# Reading side-chain changes in a nanobody against a RelE/ParE family toxin

The target was a bacterial RelE/ParE family toxin from a type II toxin-antitoxin system: MIISFKHKGLQAFFETGSTAGIQPKHAQKLHLLLTTLNMVSDVAEMDMPGWNLHPLKGDLSGHWSVKVNANWRLTFKFENGDAEIVNYQDYH

The starting binder was a 116-residue nanobody (VHH): EVQLVESGGGLVQPGRSLTLSCAASGFTVSKNEMGWYRQAPGKQRELVAAITSKITDYADSVKGRFTISRDNAKNSIYLQMNSLRPEDTALYYCAAYLFSERRNYWGQGTQVTVSS

The predicted pose of the binder on its target:
């Protein structure tokens, strides 16, 4: 399950559906990604076609990334069936 | 007590339709995240469709063929599955995430088999 967010606007979107803190055009994809992330028990279950699941390096070692669109990513730490420090950012 | 009871699975020929039902008790479906998931033998469980008060989502593999819906009076969700294919064969689970409890619940599953 998702147990913490880094991005406050993303947290509000997940908890209430408010798009005030995200780009509204990403809402559909973000809902799909967050709903799945919240229900999976293994990070490999996020390895869906077009999501480009991959581990991050350096200061974000132990974190994972999935694609929101060409430039934007959803990132998170995954440990013991839980997703932590869930973030949403432009990585172009 | 939270319960999710799926029904409507069965054996159907390719190209045909089925409707799955999930009756919920112990919470209000319209106030929570609801979804359908499926697991084929030897594969990871995958999201099929999800619904909240504002958003519906579908896996790419089912878009245009499957429709999730909600009936608040019956406290139930449905999955209309059209143009069924052999690769849709799986055990289909109803699932809920209750925001107030921050907890996931799963039904027992209903089998869908698409075969000629």
């Amino acid at each position: 399950m998702i147990i913490s967010f880094k991005h406050k606007g993303l947290q509000a979107f997940f908890e209430t559906g408010s798009t005030a803190g995200i780009q509204p055009k990403h809402a559909q994809k973000l809902h799909l990604l967050l709903t799945t992330l919240n229900m999976v028990s293994d990070v490999a279950e996020m390895d869906m076609p077009g999501w480009n699941l991959h581990p991050l390096k350096g200061d974000l070692s132990g974190h994972w990334s999935v694609k929101v669109n060409a430039n934007w990513r959803l990132t998170f730490k995954f440990e013991n069936g839980d997703a932590e420090i869930v973030n949403y950012q432009d990585y172009h | 007590e939270v319960q999710l009871v799926e029904s409507g699975g069965g054996l159907v020929q390719p190209g045909r339709s089925l409707t799955l039902s999930c009756a919920a008790s112990g919470f209000t479906v319209s106030k929570n995240e609801m979804g359908w998931y499926r697991q084929a033998p030897g594969k990871q469980r995958e999201l099929v469709a999800a619904i909240t008060s504002k958003i519906t989502d579908y896996a790419d593999s089912v878009k245009g063929r499957f429709t999730i819906s909600r009936d608040n009076a019956k406290n139930s969700i449905y999955l209309q599955m059209n143009s069924l294919r052999p690769e849709d064969t799986a055990l289909y689970y109803c699932a809920a995430y209750l925001f107030s409890e921050r907890r996931n619940y799963w039904g027992q599953g209903t089998q869908v088999t698409v075969s000629s």

Residues are numbered sequentially along each chain, not by an antibody scheme. The site was mostly helical. The binder's CDR1 and CDR2 faced target Gln28, His31, Leu32 and Thr35, while CDR3 reached target Met1, Phe14, Glu15 and Asn38. The framework contributed too, with Tyr37 and Trp106 resting on target Met39.

All structures and changes in binding described here were predicted, not measured. Each design was made from the best one so far, the incumbent.

## 1. Phe99 to Tyr

Changing Phe99 to Tyr gave a binder predicted to be about as effective as the start, which remained the incumbent. This CDR3 ring had lain against target Glu15, and tyrosine only grazed that residue and target Phe14. The added hydroxyl apparently found nothing useful to do.

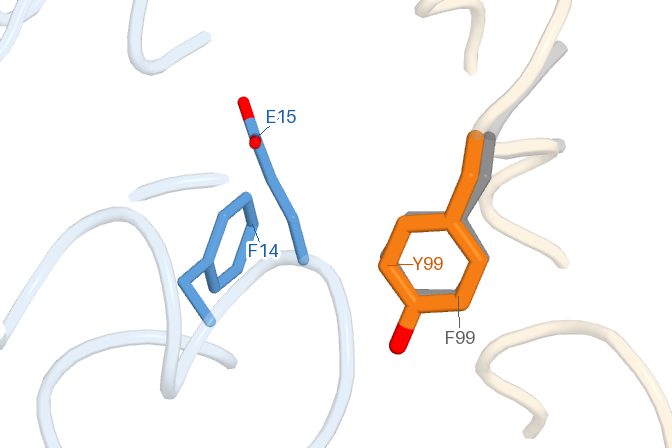
Binder Phe99 (gray) changed to Tyr (orange), with target Phe14 and Glu15 in blue. These views use one predicted model apiece and draw its polar contacts as dashes; a bond that most other predictions lack is treated as absent in the text.

## 2. Ala95 to Lys

Modeling suggested that, with Ala95 changed to Lys, the binder roughly retained its affinity, so the incumbent stayed. This CDR3 position traded a faint contact with target Met39 for one with target Asn38. Other contacts shifted, including a hydrogen bond from binder Glu33 that moved from target His31 to Asn38. Gains and losses may have cancelled.

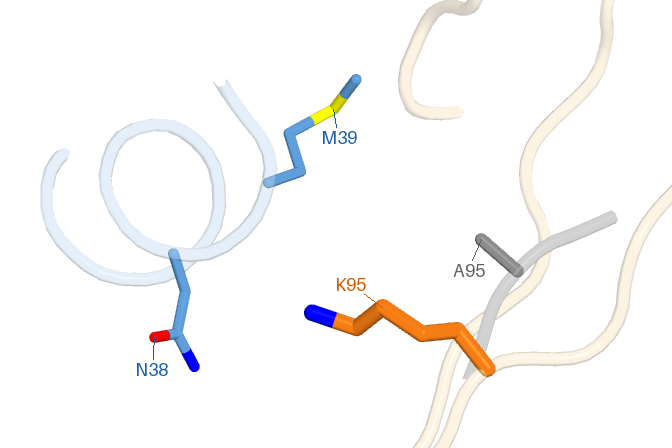
Binder Ala95 to Lys, near target Asn38 and Met39.

## 3. Ser53 to Arg and Leu98 to Val

With Ser53 changed to Arg and Leu98 to Val, the nanobody was expected to bind more strongly, and both changes were carried forward. Ser53 in CDR2 had no stable partner. The longer arginine hydrogen-bonded to the backbone of target Glu15 and Thr16 and lay against Thr16 and Gly17, although binder Glu33 lost its bond to target His31.

Position 98 in CDR3 made no lasting contact before or after. Arginine was therefore the likelier contributor, but neither change was tested alone.

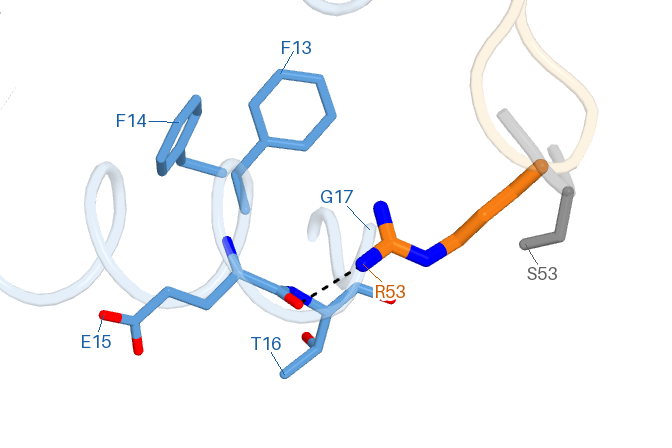
Binder Ser53 to Arg, beside target Phe13 through Gly17.

## 4. Thr56 to Ser and Phe99 to Leu

The design combining Thr56 to Ser with Phe99 to Leu was a weaker predicted binder than the incumbent. In CDR2, position 56 lost its backbone hydrogen bond with target Gln28. Leu99 brushed only target Glu15, where the ring had also brushed Phe14, and binder Arg53 lost part of its hold on target Glu15 and Thr16. Either change could have been responsible.

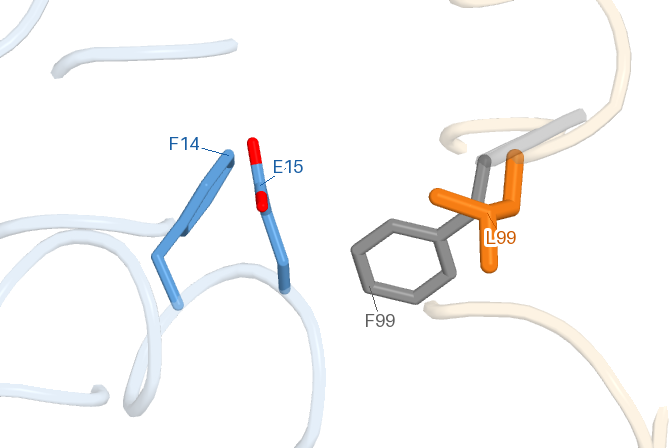
Binder Phe99 to Leu, with target Phe14 and Glu15.

## 5. Asp57 to His

On changing Asp57 to His, the binder lost a great deal of modeled affinity. This CDR2 aspartate had sat against target Gln28, His31 and Leu32, hydrogen-bonding to His31 and the Leu32 backbone. Histidine kept all of that and added a bond to the target's Gln28 backbone, so the contacts did not explain the loss. The ring may have been too bulky so close to the helix.

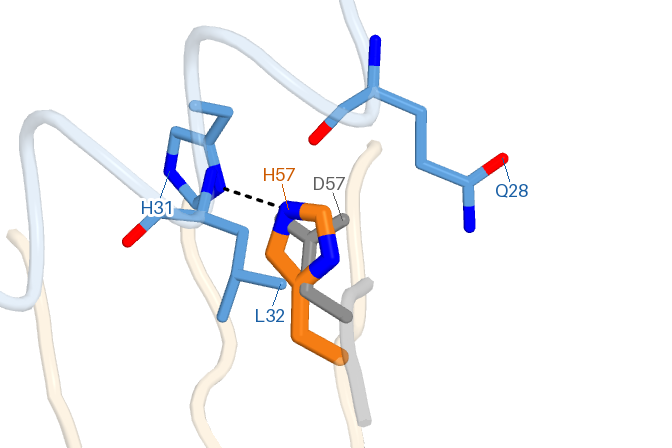
Binder Asp57 to His, with target Gln28, His31 and Leu32.

## 6. Tyr97 to Glu

Changing Tyr97 to Glu was predicted to make the nanobody bind far less strongly. The CDR3 tyrosine had packed against target Met1, Phe14 and Asn38, and the variant could not be placed reliably on the target. Putting a charge where a ring had covered a partly hydrophobic patch was a plausible cause.

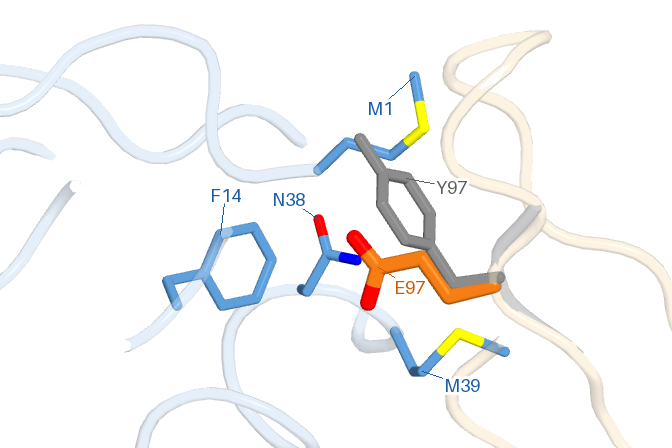
Binder Tyr97 to Glu, laid onto the earlier design's pose, with target Met1, Phe14, Asn38 and Met39.

## 7. Thr52 to Tyr

As a variant of the incumbent, Thr52 to Tyr was computed to be a weaker binder. The CDR2 threonine had both touched and hydrogen-bonded to target His31, whereas tyrosine kept only the packing. Binder Glu33 regained its bond to that histidine, but Arg53 lost its bond to the target's Glu15 backbone. The large ring may have crowded the loop.

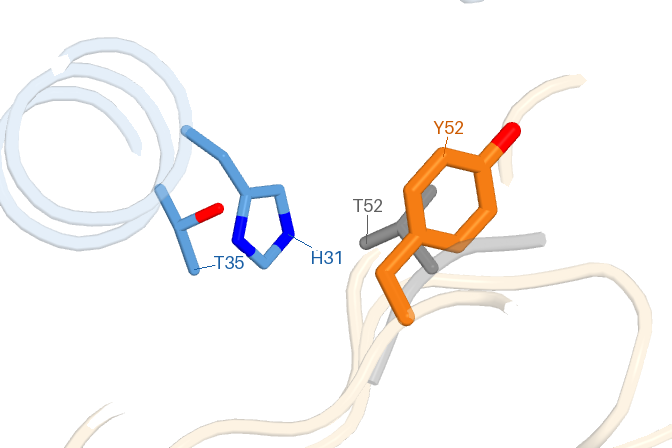
Binder Thr52 to Tyr, with target His31 and Thr35.

## 8. Arg53 to Tyr and Arg102 to Tyr

Modeling suggested that changing both Arg53 and Arg102 to Tyr cost much of the binder's affinity. Arg53 had bonded to the backbone of target Glu15 and Thr16, while Arg102 in CDR3 had only skimmed target Met1 and Glu15. No trustworthy complex emerged. Position 53 had more to lose, but the two effects could not be separated.

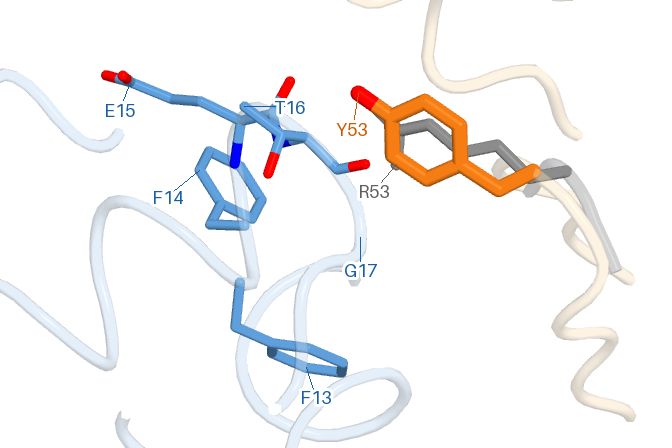
Binder Arg53 to Tyr, beside target Phe13 through Gly17.

## 9. Thr52 to Gly

With Thr52 changed to Gly, the nanobody was expected to bind far more strongly, and this design became the incumbent. Glycine gave up threonine's hydrogen bond to target His31 and hardly met that residue. Instead, binder Glu33 bonded to and packed against the histidine, and binder Ile55 reached target Ala27, while Arg53 lost its bond to the target's Thr16 backbone.

Extra room or backbone freedom probably let the neighbors settle against the helix. The restored Glu33 bond was not a sufficient explanation, since the Tyr52 design had it too.

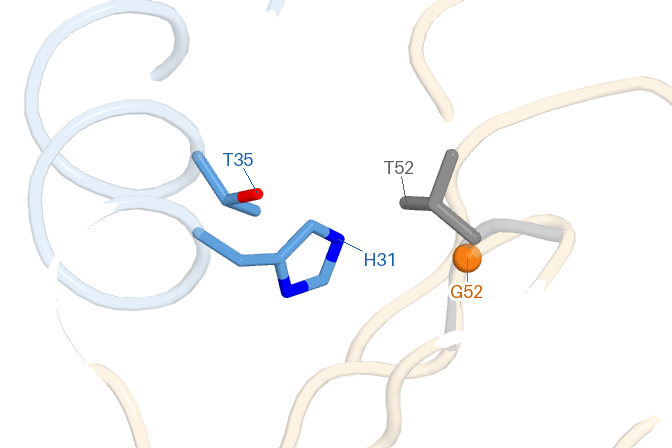
Binder Thr52 to Gly, with target His31 and Thr35.

## 10. Thr56 to Tyr

Changing Thr56 to Tyr produced a weaker predicted binder than the new incumbent. Both residues made the same backbone hydrogen bond with target Gln28, and the ring gained no partner. The contacts left this loss unexplained.

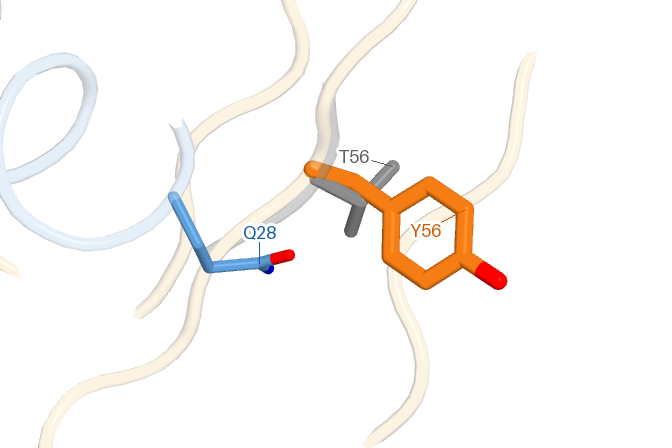
Binder Thr56 to Tyr, with target Gln28.

## 11. Phe99 to Val

When Phe99 was changed to Val, the binder lost affinity in the model. Phenylalanine had rested on target Glu15, which the shorter valine scarcely reached. Binder Arg53 recovered its bond to target Thr16, but binder Glu33 and Asp57 lost bonds to target Thr35 and Leu32, respectively. Together with the tyrosine and leucine designs, this suggested that position 99 preferred an aromatic ring.

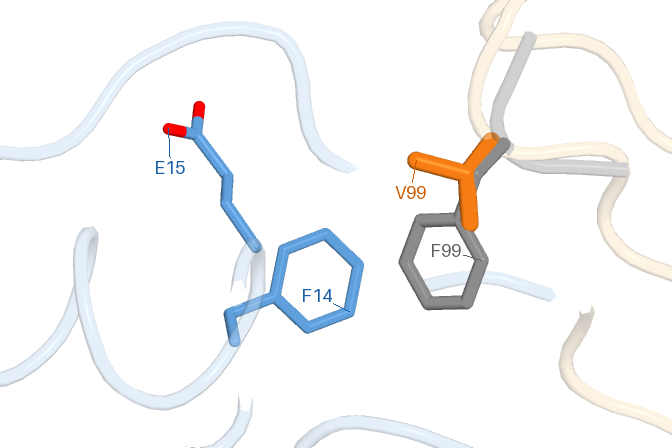
Binder Phe99 to Val, with target Phe14 and Glu15.

## 12. Glu33 to Gln

Changing Glu33 to Gln was predicted to weaken binding greatly. Like glutamate, the new CDR1 side chain hydrogen-bonded to target His31 and Thr35 and lay against the histidine. With contacts unchanged, the lost negative charge was the natural suspect, because a carboxylate can pair more strongly than an amide with histidine, especially a protonated one.

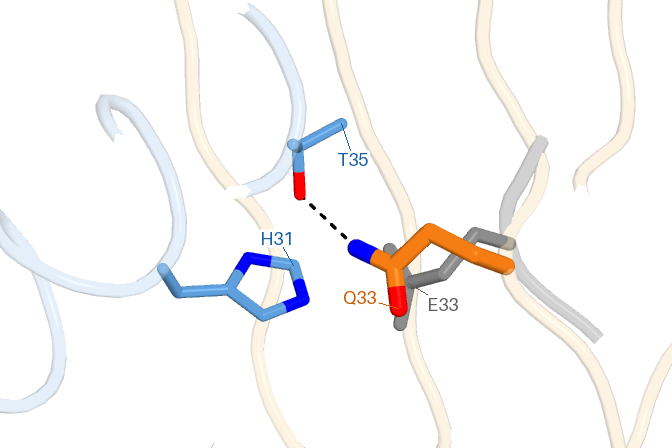
Binder Glu33 to Gln, with target His31 and Thr35.

## 13. Glu33 to Ala and Tyr97 to His

The design with Glu33 to Ala and Tyr97 to His was computed to be a far weaker binder, and its placement on the target was uncertain. Alanine could not supply glutamate's hydrogen bonds to target His31 and Thr35. Histidine offered a smaller, more polar ring to target Met1, Phe14 and Asn38. Both changes may have hurt.

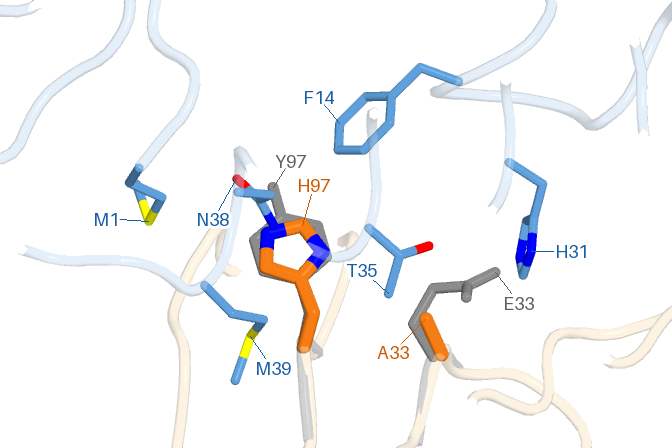
Binder Glu33 to Ala and Tyr97 to His, laid onto the earlier design's pose, with target Met1, Phe14, His31, Thr35, Asn38 and Met39.

## 14. Asp57 to Leu

Modeling suggested that changing Asp57 to Leu sharply reduced affinity. Leucine still touched target His31 and Leu32, but it made none of aspartate's hydrogen bonds to them or to target Gln28. Its neighbors loosened as well: Ile55 left target Ala27 and Gln28, and Thr56 lost its backbone bond to the latter. A larger, nonpolar side chain seemed to unseat this stretch of CDR2.

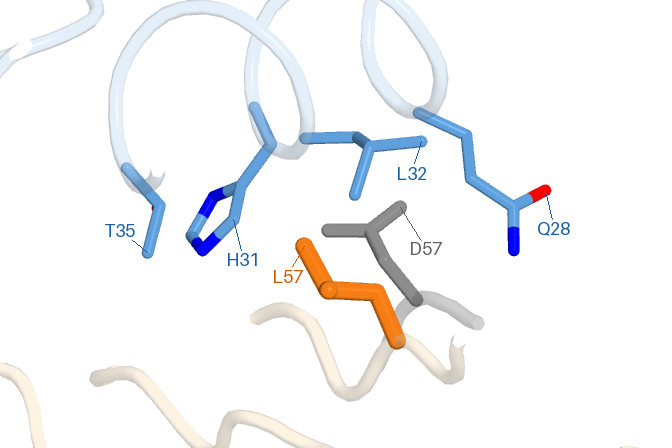
Binder Asp57 to Leu, with target Gln28, His31, Leu32 and Thr35.

## 15. Tyr97 to Gln

With Tyr97 changed to Gln, the nanobody was expected to bind less strongly. Glutamine hydrogen-bonded to target Thr35 and Asn38 and touched Met39, but it abandoned target Met1 and Phe14. The new polar bonds apparently did not repay the lost aromatic packing, perhaps because such groups already bond well to water.

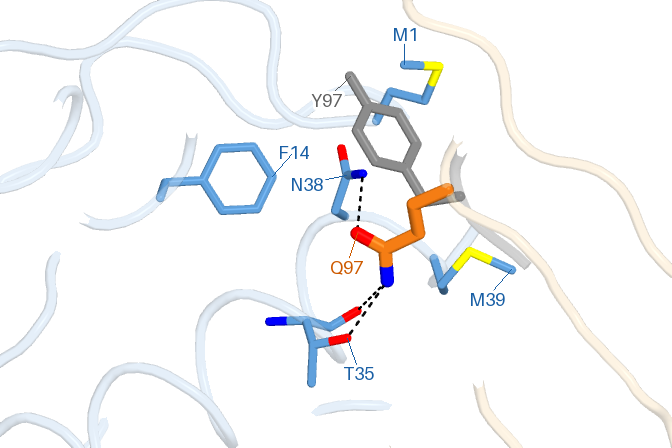
Binder Tyr97 to Gln, with target Met1, Phe14, Thr35, Asn38 and Met39.

## 16. Ile55 to Thr and Asp57 to Phe

Combining Ile55 to Thr with Asp57 to Phe gave a much weaker predicted binder. Ile55 in CDR2 had spanned target Phe13, Ala27, Gln28 and His31, while threonine offered just a hydrogen bond to His31. Phe57 lost aspartate's hydrogen bonds and touched only target Leu32. Since bulky residues at 57 had been very costly on their own, the price of Thr55 remained unknown.

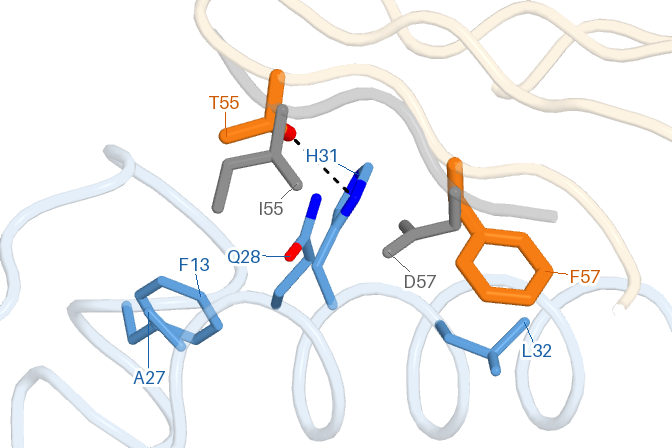
Binder Ile55 to Thr and Asp57 to Phe, with target Phe13, Ala27, Gln28, His31 and Leu32.

## 17. Asp57 to Tyr and Tyr58 to Val

After Asp57 was changed to Tyr and Tyr58 to Val, modeled affinity fell steeply. Tyr57, like phenylalanine, kept only the packing against target Leu32. Its CDR2 neighbor at 58 lost a faint contact with the same leucine, and framework Glu46 parted from target Met48. This again fitted a size limit at 57, though Val58 may have contributed.

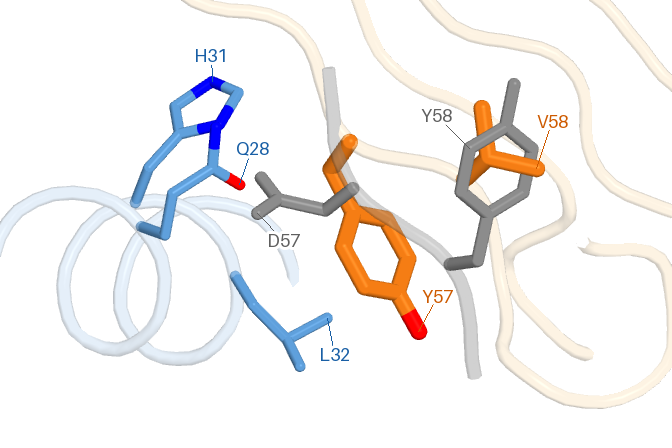
Binder Asp57 to Tyr and Tyr58 to Val, with target Gln28, His31 and Leu32.

## 18. Asp57 to Ser

Changing Asp57 to Ser was predicted to make the nanobody bind more strongly, and the change was kept. Serine fitted against target Gln28, His31 and Leu32, retaining only the hydrogen bond to His31. Binder Leu47 and Ala50 closed onto target Thr35. Meanwhile, binder Glu33 lost its bond to that threonine and its packing on the histidine, and Thr56 lost its bond to target Gln28.

Position 57 thus did not need a charge. A small polar residue may have allowed a closer fit that outweighed the lost hydrogen bonds.

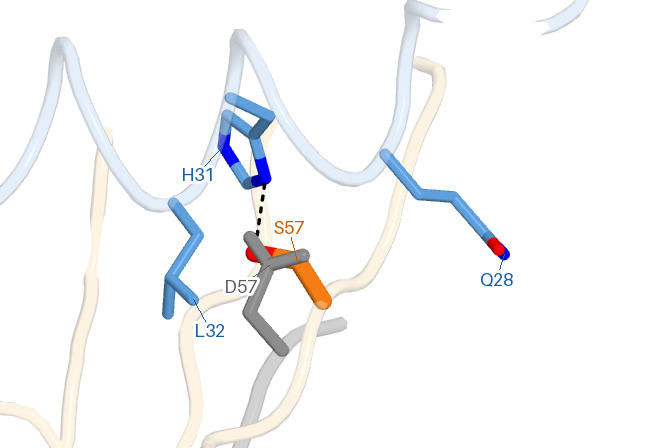
Binder Asp57 to Ser, with target Gln28, His31 and Leu32.

## The best design and what the target wants

The best design carried Thr52 to Gly, Ser53 to Arg, Asp57 to Ser and Leu98 to Val, and was predicted to bind far more strongly than the start.

Its sequence was: EVQLVESGGGLVQPGRSLTLSCAASGFTVSKNEMGWYRQAPGKQRELVAAIGRKITSYADSVKGRFTISRDNAKNSIYLQMNSLRPEDTALYYCAAYVFSERRNYWGQGTQVTVSS

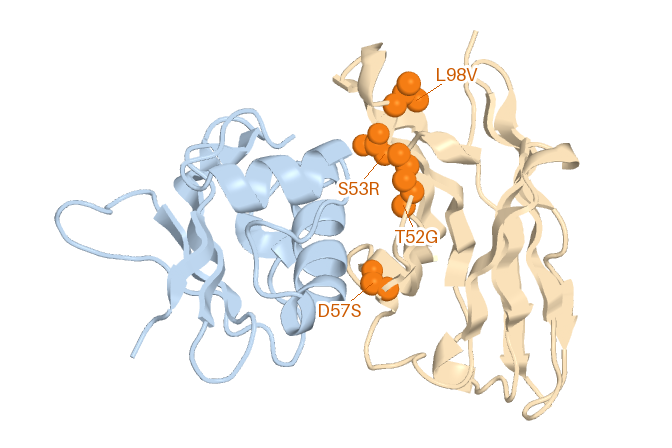
The final complex, with the target in pale blue, the binder in pale orange and the side chains that differ from the start as orange spheres.

The predictions favored a close fit around target His31, with glycine at binder position 52, a small polar residue at 57 (serine over aspartate) and a negatively charged glutamate at 33. Nearby, binder Ile55 supplied hydrophobic packing and Arg53 reached the target backbone at Glu15, though neither position was varied alone.

In CDR3, they favored tyrosine at 97 against target Phe14 and Asn38, and an aromatic ring at 99 beside target Glu15. Framework Tyr37 and Trp106 on target Met39, and Leu47 on target Leu32 and Thr35, also supported the modeled interface but went untested.

The predictions argued against bulk at binder positions 52 and 57, tyrosine at 56, neutralizing Glu33, and replacing the rings at 97 and 99 with nonaromatic side chains. On this surface, they tended to reward a snug fit over additional hydrogen bonds.